Side chains at the edge of a sheet: a nanobody against an Actinoplanes kinase

The target is a serine/threonine protein kinase from Actinoplanes, possibly just one domain of it: MQQIEITHEGVSVTSRSDPLMSLFGTEMRPGVTDVVNLPWAEITRITLTRFDVPPGYPRSTSLEIDVAWGEYVTVHEDAEGFAAAVRELCRLSGRPITEDGPIWPAPDGS

The starting binder is a 126-residue nanobody: QVQLQESGGGLVQAGGSLRLSCAASGNTSNLNAFGWYRQAPGKERELVASIRSDVRLIYADSVKGRFTISRDNAKNTVYLQMNSLKPEDTAVYYCAARPRVTGSSLLYDDDDYDYWGQGTQVTVSS

Structure prediction before any mutation:
Amino acid sequence: MQQIEITHEGVSVTSRSDPLMSLFGTEMRPGVTDVVNLPWAEITRITLTRFDVPPGYPRSTSLEIDVAWGEYVTVHEDAEGFAAAVRELCRLSGRPITEDGPIWPAPDGS
Amino acid sequence: QVQLQESGGGLVQAGGSLRLSCAASGNTSNLNAFGWYRQAPGKERELVASIRSDVRLIYADSVKGRFTISRDNAKNTVYLQMNSLKPEDTAVYYCAARPRVTGSSLLYDDDDYDYWGQGTQVTVSS
């Protein structure tokens, strides 16, 4: 399960994995909480991406957050705070909300 | 290649604290992730904490709030501060490291560590 929050400092993404359980109910590894805090300066762009699940299923949407080292974070649309994060990113960048495409940073000015 | 050396293990009473250190040497310029794992007798090795690119921290739920991972990039050293220790924390603690992989996800999903230390024993008595 994912959460995303837009803060003054940047973007915070939390991802939680449940404990890995055997077929007999034995815990094979504990649950894990991963927190990624991305300062605005580390982020090169944020894009809404629509992609196919198996043919015949509704498409799903993700935020693709690219960072300076070519690394990335993908946040799926079912994440807590997803819609609010998209709205805030578009507000900060001055971009309209679209179904896919770049949503942050602001377009090159002219 | 890369060598990892753990230190700081030992015997401590329940409720006590220990600080583990992991010094990396060799070709360390490309390392971007470090992890602490532990293995108790008769159990599988498990993740305790990891730190990646200084922006990403992972903790096992069993140690969250008690353990803190940190990194000193200038010294190529990773620390595990262990507070409020319990007998259940008794294990051999291993340091692990991996190089930066361009174009990779920052979220934990299948990190494999290429380099491992020999381990340091932590024993928590009641």

Residues are numbered sequentially along each chain, with no antibody numbering scheme. All structures and binding outcomes here come from computation, not experiment.

The nanobody starts out lying along two target strands. Its CDR2 loop and the adjoining framework form backbone hydrogen bonds with the target stretch from Gly31 to Asn37, while CDR3 does the same with Gly70 and Tyr72. Salt bridges join binder Arg56 to target Asp34, and binder Arg52 and Arg100 to target Glu71. Each variant is compared with the template, meaning the best design so far.

1. What does Ser105Ile do in CDR3? Result: a predicted loss. The binder's serine rests against target Tyr72, and with isoleucine the complex cannot be modelled reliably. A branched side chain may fit this spot poorly.

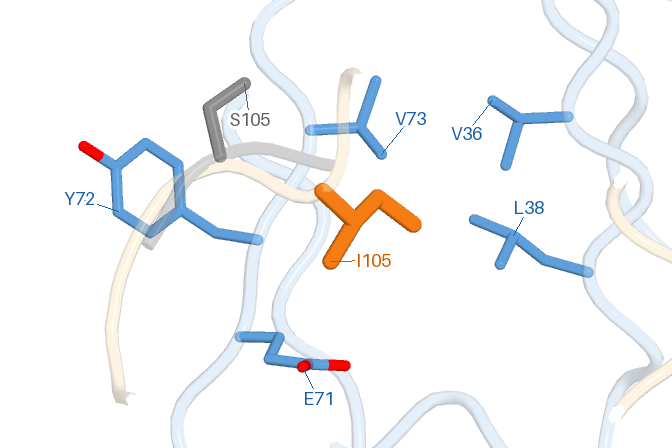
Ser105Ile near target Glu71, Tyr72 and Val73, with the old side chain gray, the new one orange and target residues blue. In every panel, a dashed line is a polar contact in that particular model; the text goes by what most predictions agree on, which may be fewer bonds.

2. How does Gly103Ser, also in CDR3, fare? Result: it underperforms in silico. The glycine makes a backbone hydrogen bond with target Gly70, whereas the variant has no dependable placement. The loop may need a backbone shape that glycine adopts most easily.

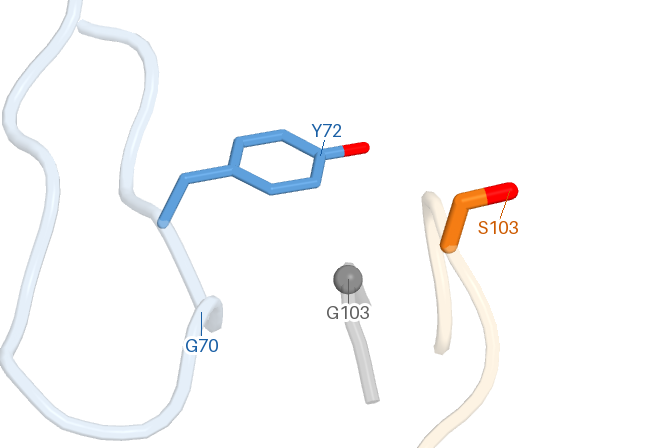
Gly103Ser, overlaid on the template's pose, with target Gly70 and Tyr72.

3. What about Asn32His/Arg100Tyr, in CDR1 and CDR3? Result: the pair comes out behind in the prediction. Binder Asn32 only grazes target Glu71, but Arg100 forms a salt bridge with it and leans on Trp69. The variant's position is uncertain. Removing the positive charge is a plausible cause, though neither replacement is tried alone.

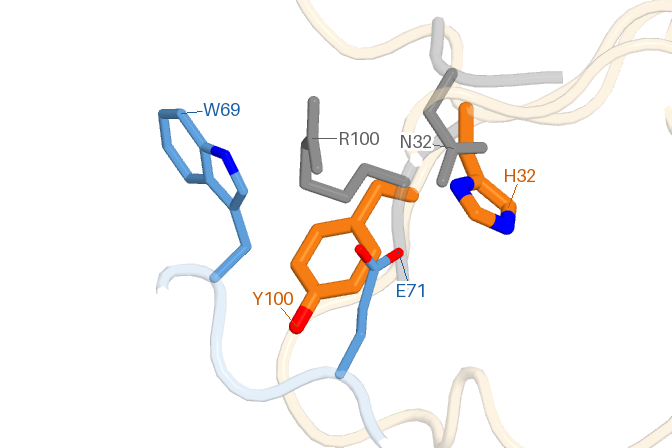
Asn32His/Arg100Tyr, overlaid on the template's pose, with target Trp69 and Glu71.

4. What happens with Leu57Ile in CDR2? Result: the prediction shows a loss. Leu57 bonds to target Val35 through its backbone, which isoleucine could do too, yet no convincing complex emerges. The contacts do not explain why.

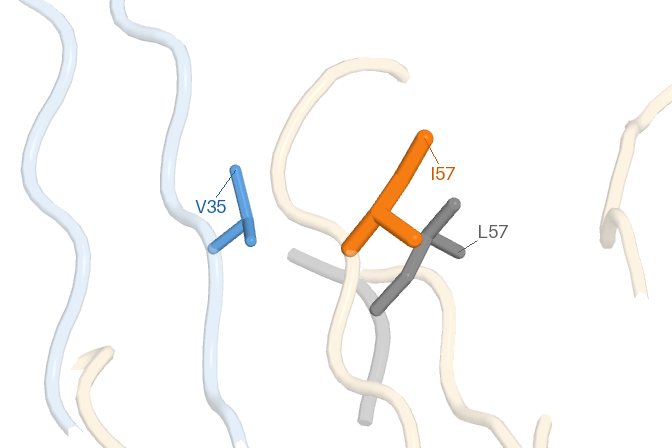
Leu57Ile beside target Val35.

5. And Leu57Asn, a polar residue in the same place? Result: it underperforms the template in silico. The backbone link to target Val35 can no longer be traced with confidence. Leucine's side chain may help support the binder's own strand.

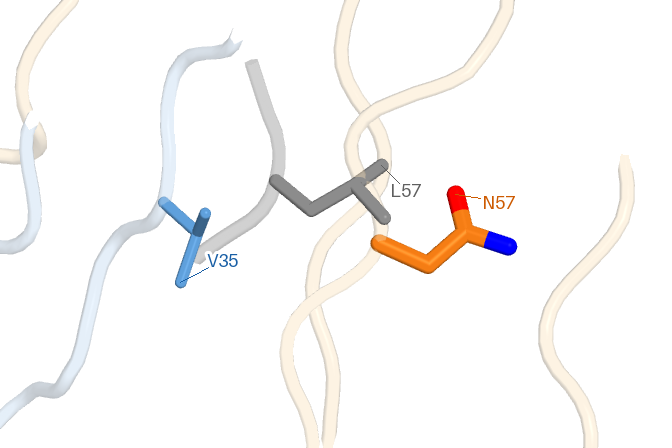
Leu57Asn beside target Val35.

6. Where does Gly103Lys/Tyr108Leu in CDR3 land? Result: behind, according to the prediction. Binder Tyr108 has no lasting target contact in the template, while Gly103 bonds to target Gly70. The variant's docking is unresolved, echoing Gly103Ser, although the leucine could also contribute.

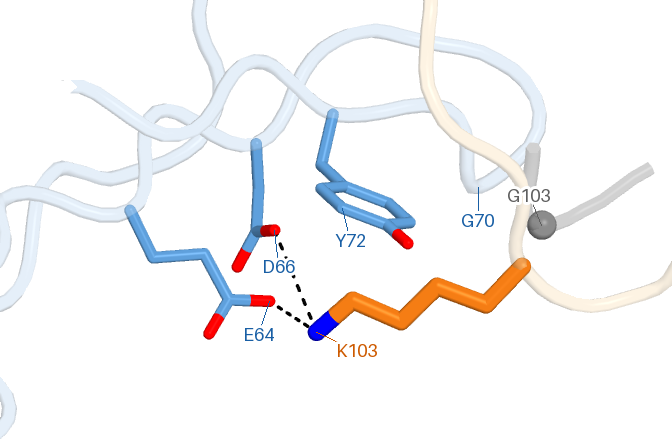
Gly103Lys with target Glu64, Asp66, Gly70 and Tyr72.

7. What comes of Ser104Gly/Leu106Ser in CDR3? Result: a predicted loss. Both original residues make backbone hydrogen bonds with target Tyr72, and Leu106 also nestles against Val36, Glu71 and Val73. The variant finds no clear seat, perhaps because it has a looser backbone and less hydrophobic surface.

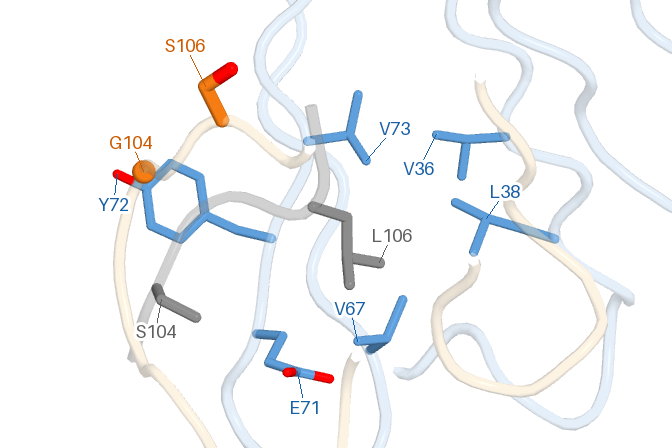
Ser104Gly/Leu106Ser, overlaid on the template's pose, near target Val36, Tyr72 and Val73.

8. How does CDR2 take Val55Leu/Ile58His? Result: this variant comes out behind in the prediction. Binder Val55 bonds to the backbone of target Asn37 and touches Leu38, while Ile58 lies against Val32 and Asp34. No trustworthy arrangement replaces these contacts. Both replacements remove a beta-branched residue, a type that favors strands, which may matter.

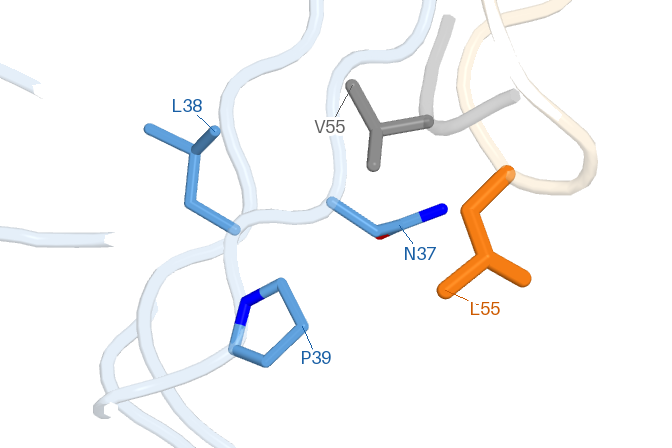
Val55Leu, overlaid on the template's pose, with target Asn37, Leu38 and Pro39.

9. What does Leu106Ser do alone? Result: it underperforms in silico, so this replacement needs no partner to set the design back. The complex is again poorly defined. Serine probably cannot cover the hydrophobic patch at target Val36 and Val73 as leucine does.

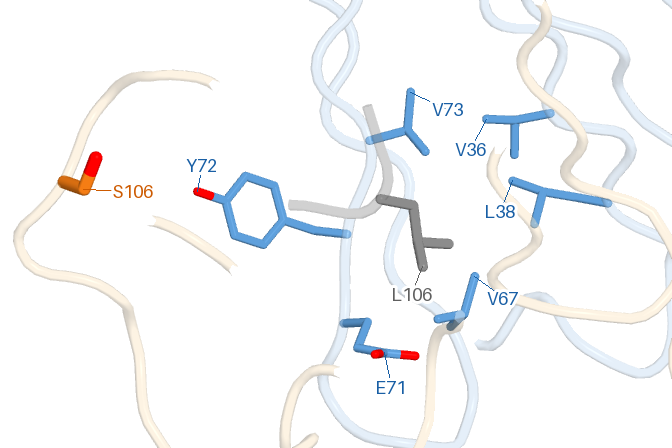
Leu106Ser, overlaid on the template's pose, near target Val36, Leu38 and Val73.

10. How does Ile58Thr/Ser105Ile compare? Result: a loss is predicted. The original residues touch target Val32 and Asp34 from CDR2, and Tyr72 from CDR3, but the variant cannot be placed reliably. Since Ser105Ile loses by itself, this says little about the threonine.

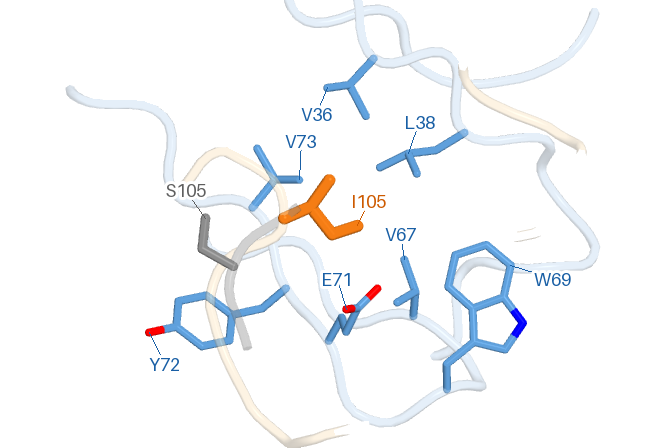
Ser105Ile near target Trp69, Glu71, Tyr72 and Val73.

11. What about Ser104Gly by itself? Result: it falls behind in the prediction, with no settled binding mode. Glycine could still form serine's backbone bond to target Tyr72, so added loop flexibility is a possible explanation.

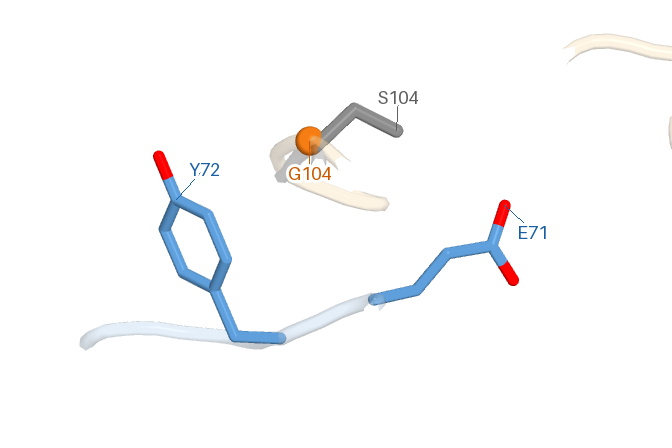
Ser104Gly with target Glu71 and Tyr72.

12. What follows from Leu57Gly in CDR2? Result: a predicted loss. As with isoleucine and asparagine, the pairing with target Val35 becomes uncertain. Leucine seems to matter for something its backbone contact does not reveal.

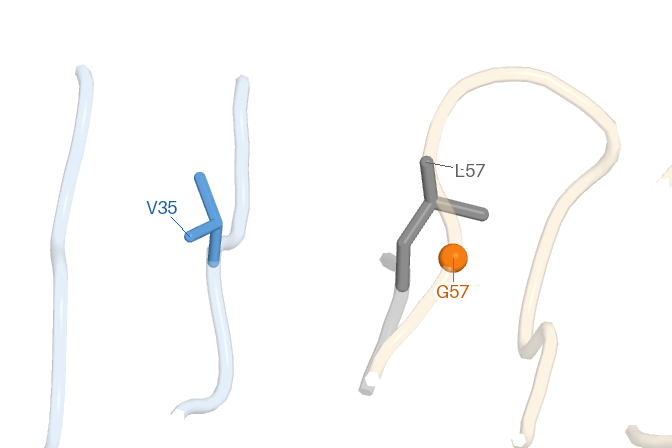
Leu57Gly, overlaid on the template's pose, beside target Val35.

13. How does Ser105Arg/Leu107His perform in CDR3? Result: it underperforms in silico. Binder Ser105 sits against target Tyr72 and Leu107 against Val73, while the variant lacks a credible fit. Larger or more polar groups may suit this surface poorly, but their effects cannot be separated.

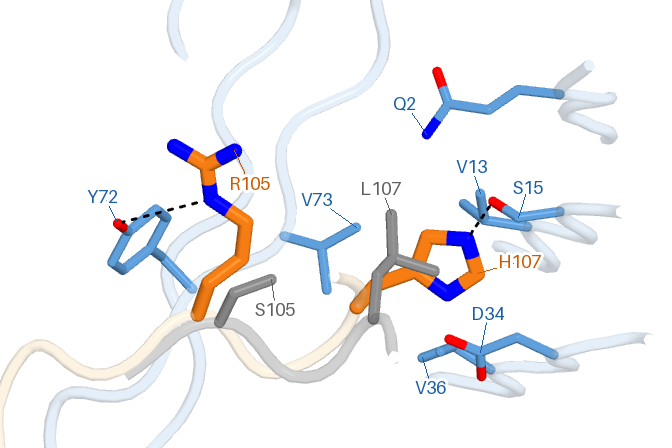
Ser105Arg/Leu107His near target Ser15, Asp34, Tyr72 and Val73.

14. And Gly103Gln/Ser105Ile in the same loop? Result: the template stays ahead in the prediction. The contacts with target Gly70 and Tyr72 give way to an ill-defined complex. Ser105Ile already loses alone, leaving glutamine's share unknown.

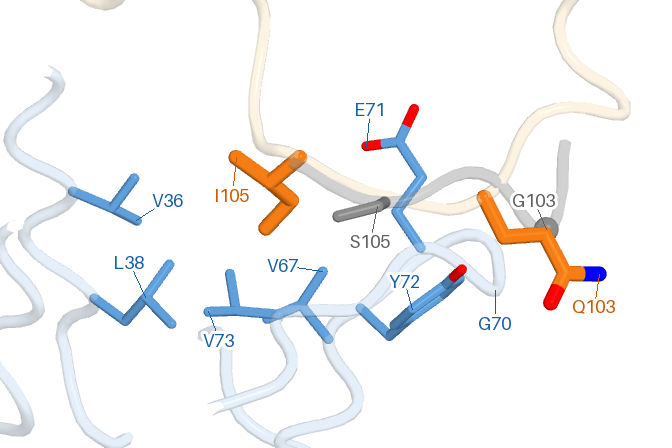
Gly103Gln/Ser105Ile near target Gly70, Glu71 and Tyr72.

15. What does Arg56Ser/Ser105Pro do across CDR2 and CDR3? Result: a predicted gain, and the variant becomes the template. Binder Arg56 touches target Val36 and forms a salt bridge with Asp34; serine instead offers Asp34 a hydrogen bond. Pro105 keeps the contact with target Tyr72 and may stiffen the loop. Elsewhere, binder Tyr108 reaches target Val32, though binder Glu46 nears the like-charged target Glu27. Either replacement, or both, could drive the gain.

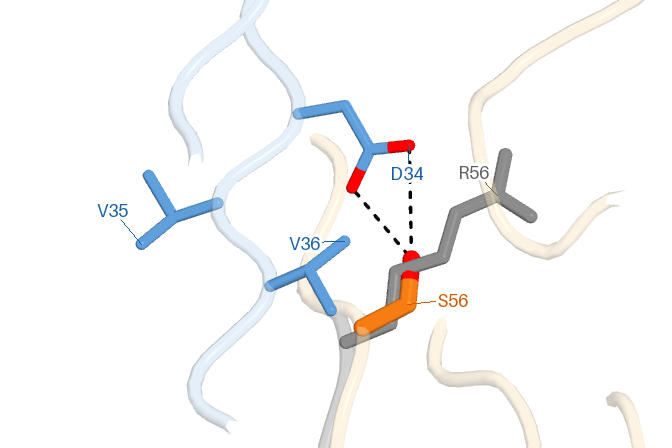
Arg56Ser with target Asp34, Val35 and Val36.

16. On this template, what does Ile58Thr/Thr102Leu do? Result: it outperforms in silico, and both replacements carry forward. In CDR2, where isoleucine only rests against target Asp34, threonine also hydrogen-bonds to it and touches Val32, suiting this mixed polar and hydrophobic surface. In CDR3, leucine settles against target Trp69, which Thr102 merely brushes.

Binder Gly103 gains a backbone bond to target Trp69, Leu106 meets Tyr72, and Leu107 meets Asp34. Binder Ser53 and Val55 leave Trp69, and the Glu46 charge conflict disappears. Neither replacement can be credited alone.

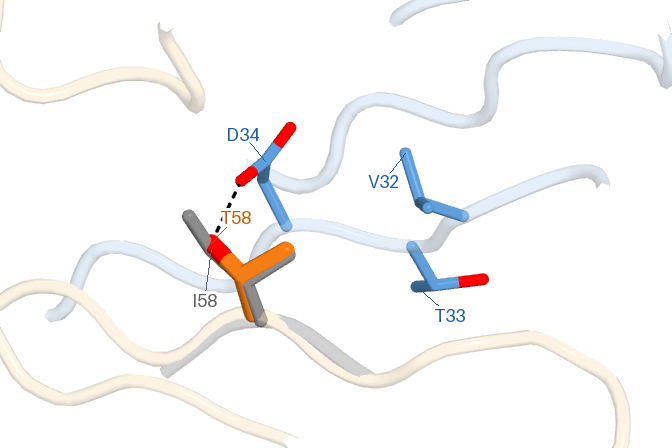
Ile58Thr with target Val32, Thr33 and Asp34.

17. How does Tyr59Ile fare in CDR2? Result: it comes out ahead in the prediction and becomes the template. Both residues make the same backbone bond with target Thr33, and binder Leu106 loses touch with target Val73, so the contacts do not account for the gain. Isoleucine's preference for strands may help.

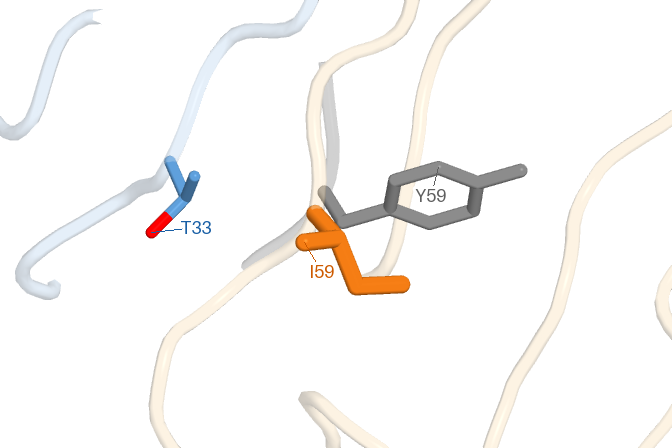
Tyr59Ile beside target Thr33.

18. What happens with Arg52Leu/Ile59Tyr in CDR2? Result: a predicted loss, so the template stands. Binder Arg52 by now forms its salt bridge with target Asp34, whereas leucine makes no sustained contact. Position 59 keeps its bond to target Thr33, but binder Tyr108 loses a backbone hydrogen bond to Asp34. The missing salt bridge and the reversal of the previous gain may both contribute.

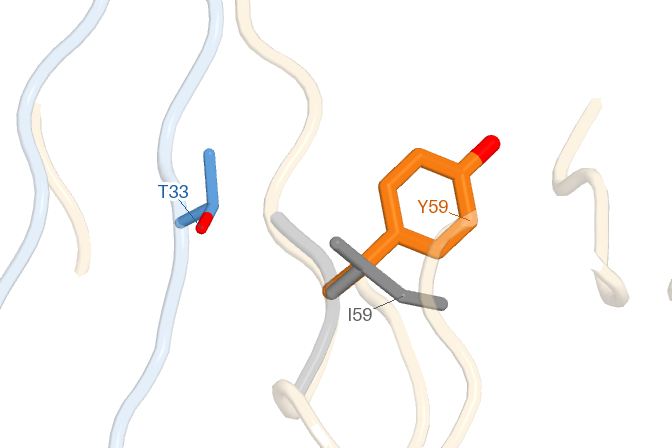
Ile59Tyr beside target Thr33.

The best design overall is variant 17, carrying Arg56Ser/Ile58Thr/Tyr59Ile/Thr102Leu/Ser105Pro. It comes out far ahead of the start in the prediction, though its modelled interface is only moderately certain.

Its sequence is: QVQLQESGGGLVQAGGSLRLSCAASGNTSNLNAFGWYRQAPGKERELVASIRSDVSLTIADSVKGRFTISRDNAKNTVYLQMNSLKPEDTAVYYCAARPRVLGSPLLYDDDDYDYWGQGTQVTVSS

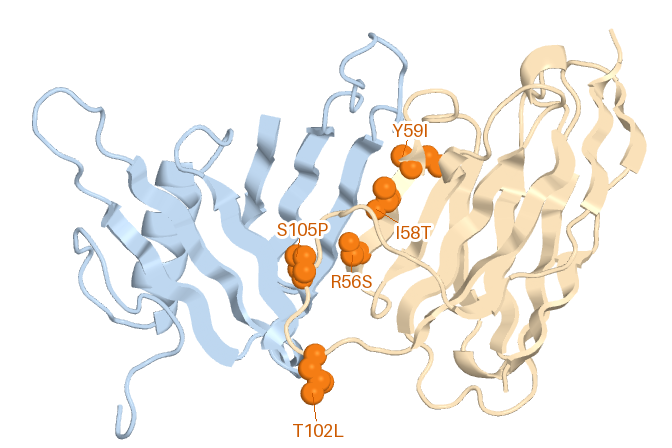
The final complex, with the target pale blue, the binder pale orange and side chains that differ from the start as orange spheres.

So what does this target want? The predictions favor backbone pairing along two stretches: binder positions 55, 57, 59 and 61 with target Asn37, Val35, Thr33 and Gly31, and positions 103, 104 and 106 with target Trp69 and Tyr72. Side chains matter even there, with leucine preferred at 57, isoleucine at 59, glycine at 103 and serine at 104.

Around the target's acidic residues, the favored binder places Arg52 and the small hydroxyl-bearing Ser56 and Thr58 near Asp34, and Arg100 at Glu71. Hydrophobic side chains cover the rest: Leu102 on target Trp69, Pro105 on Tyr72, Leu106 on Val36, Leu107 on Val73 and Tyr108 on Val32. The evidence for positions 56, 58 and 102, and for proline at 105, comes from paired replacements.

The predictions argue against serine at 103 or 106, glycine at 104, isoleucine at 105, and isoleucine, asparagine or glycine at 57. Less firmly, since these changes come only in pairs, they discourage removing Arg52 or Arg100, or putting histidine at 58 or 107.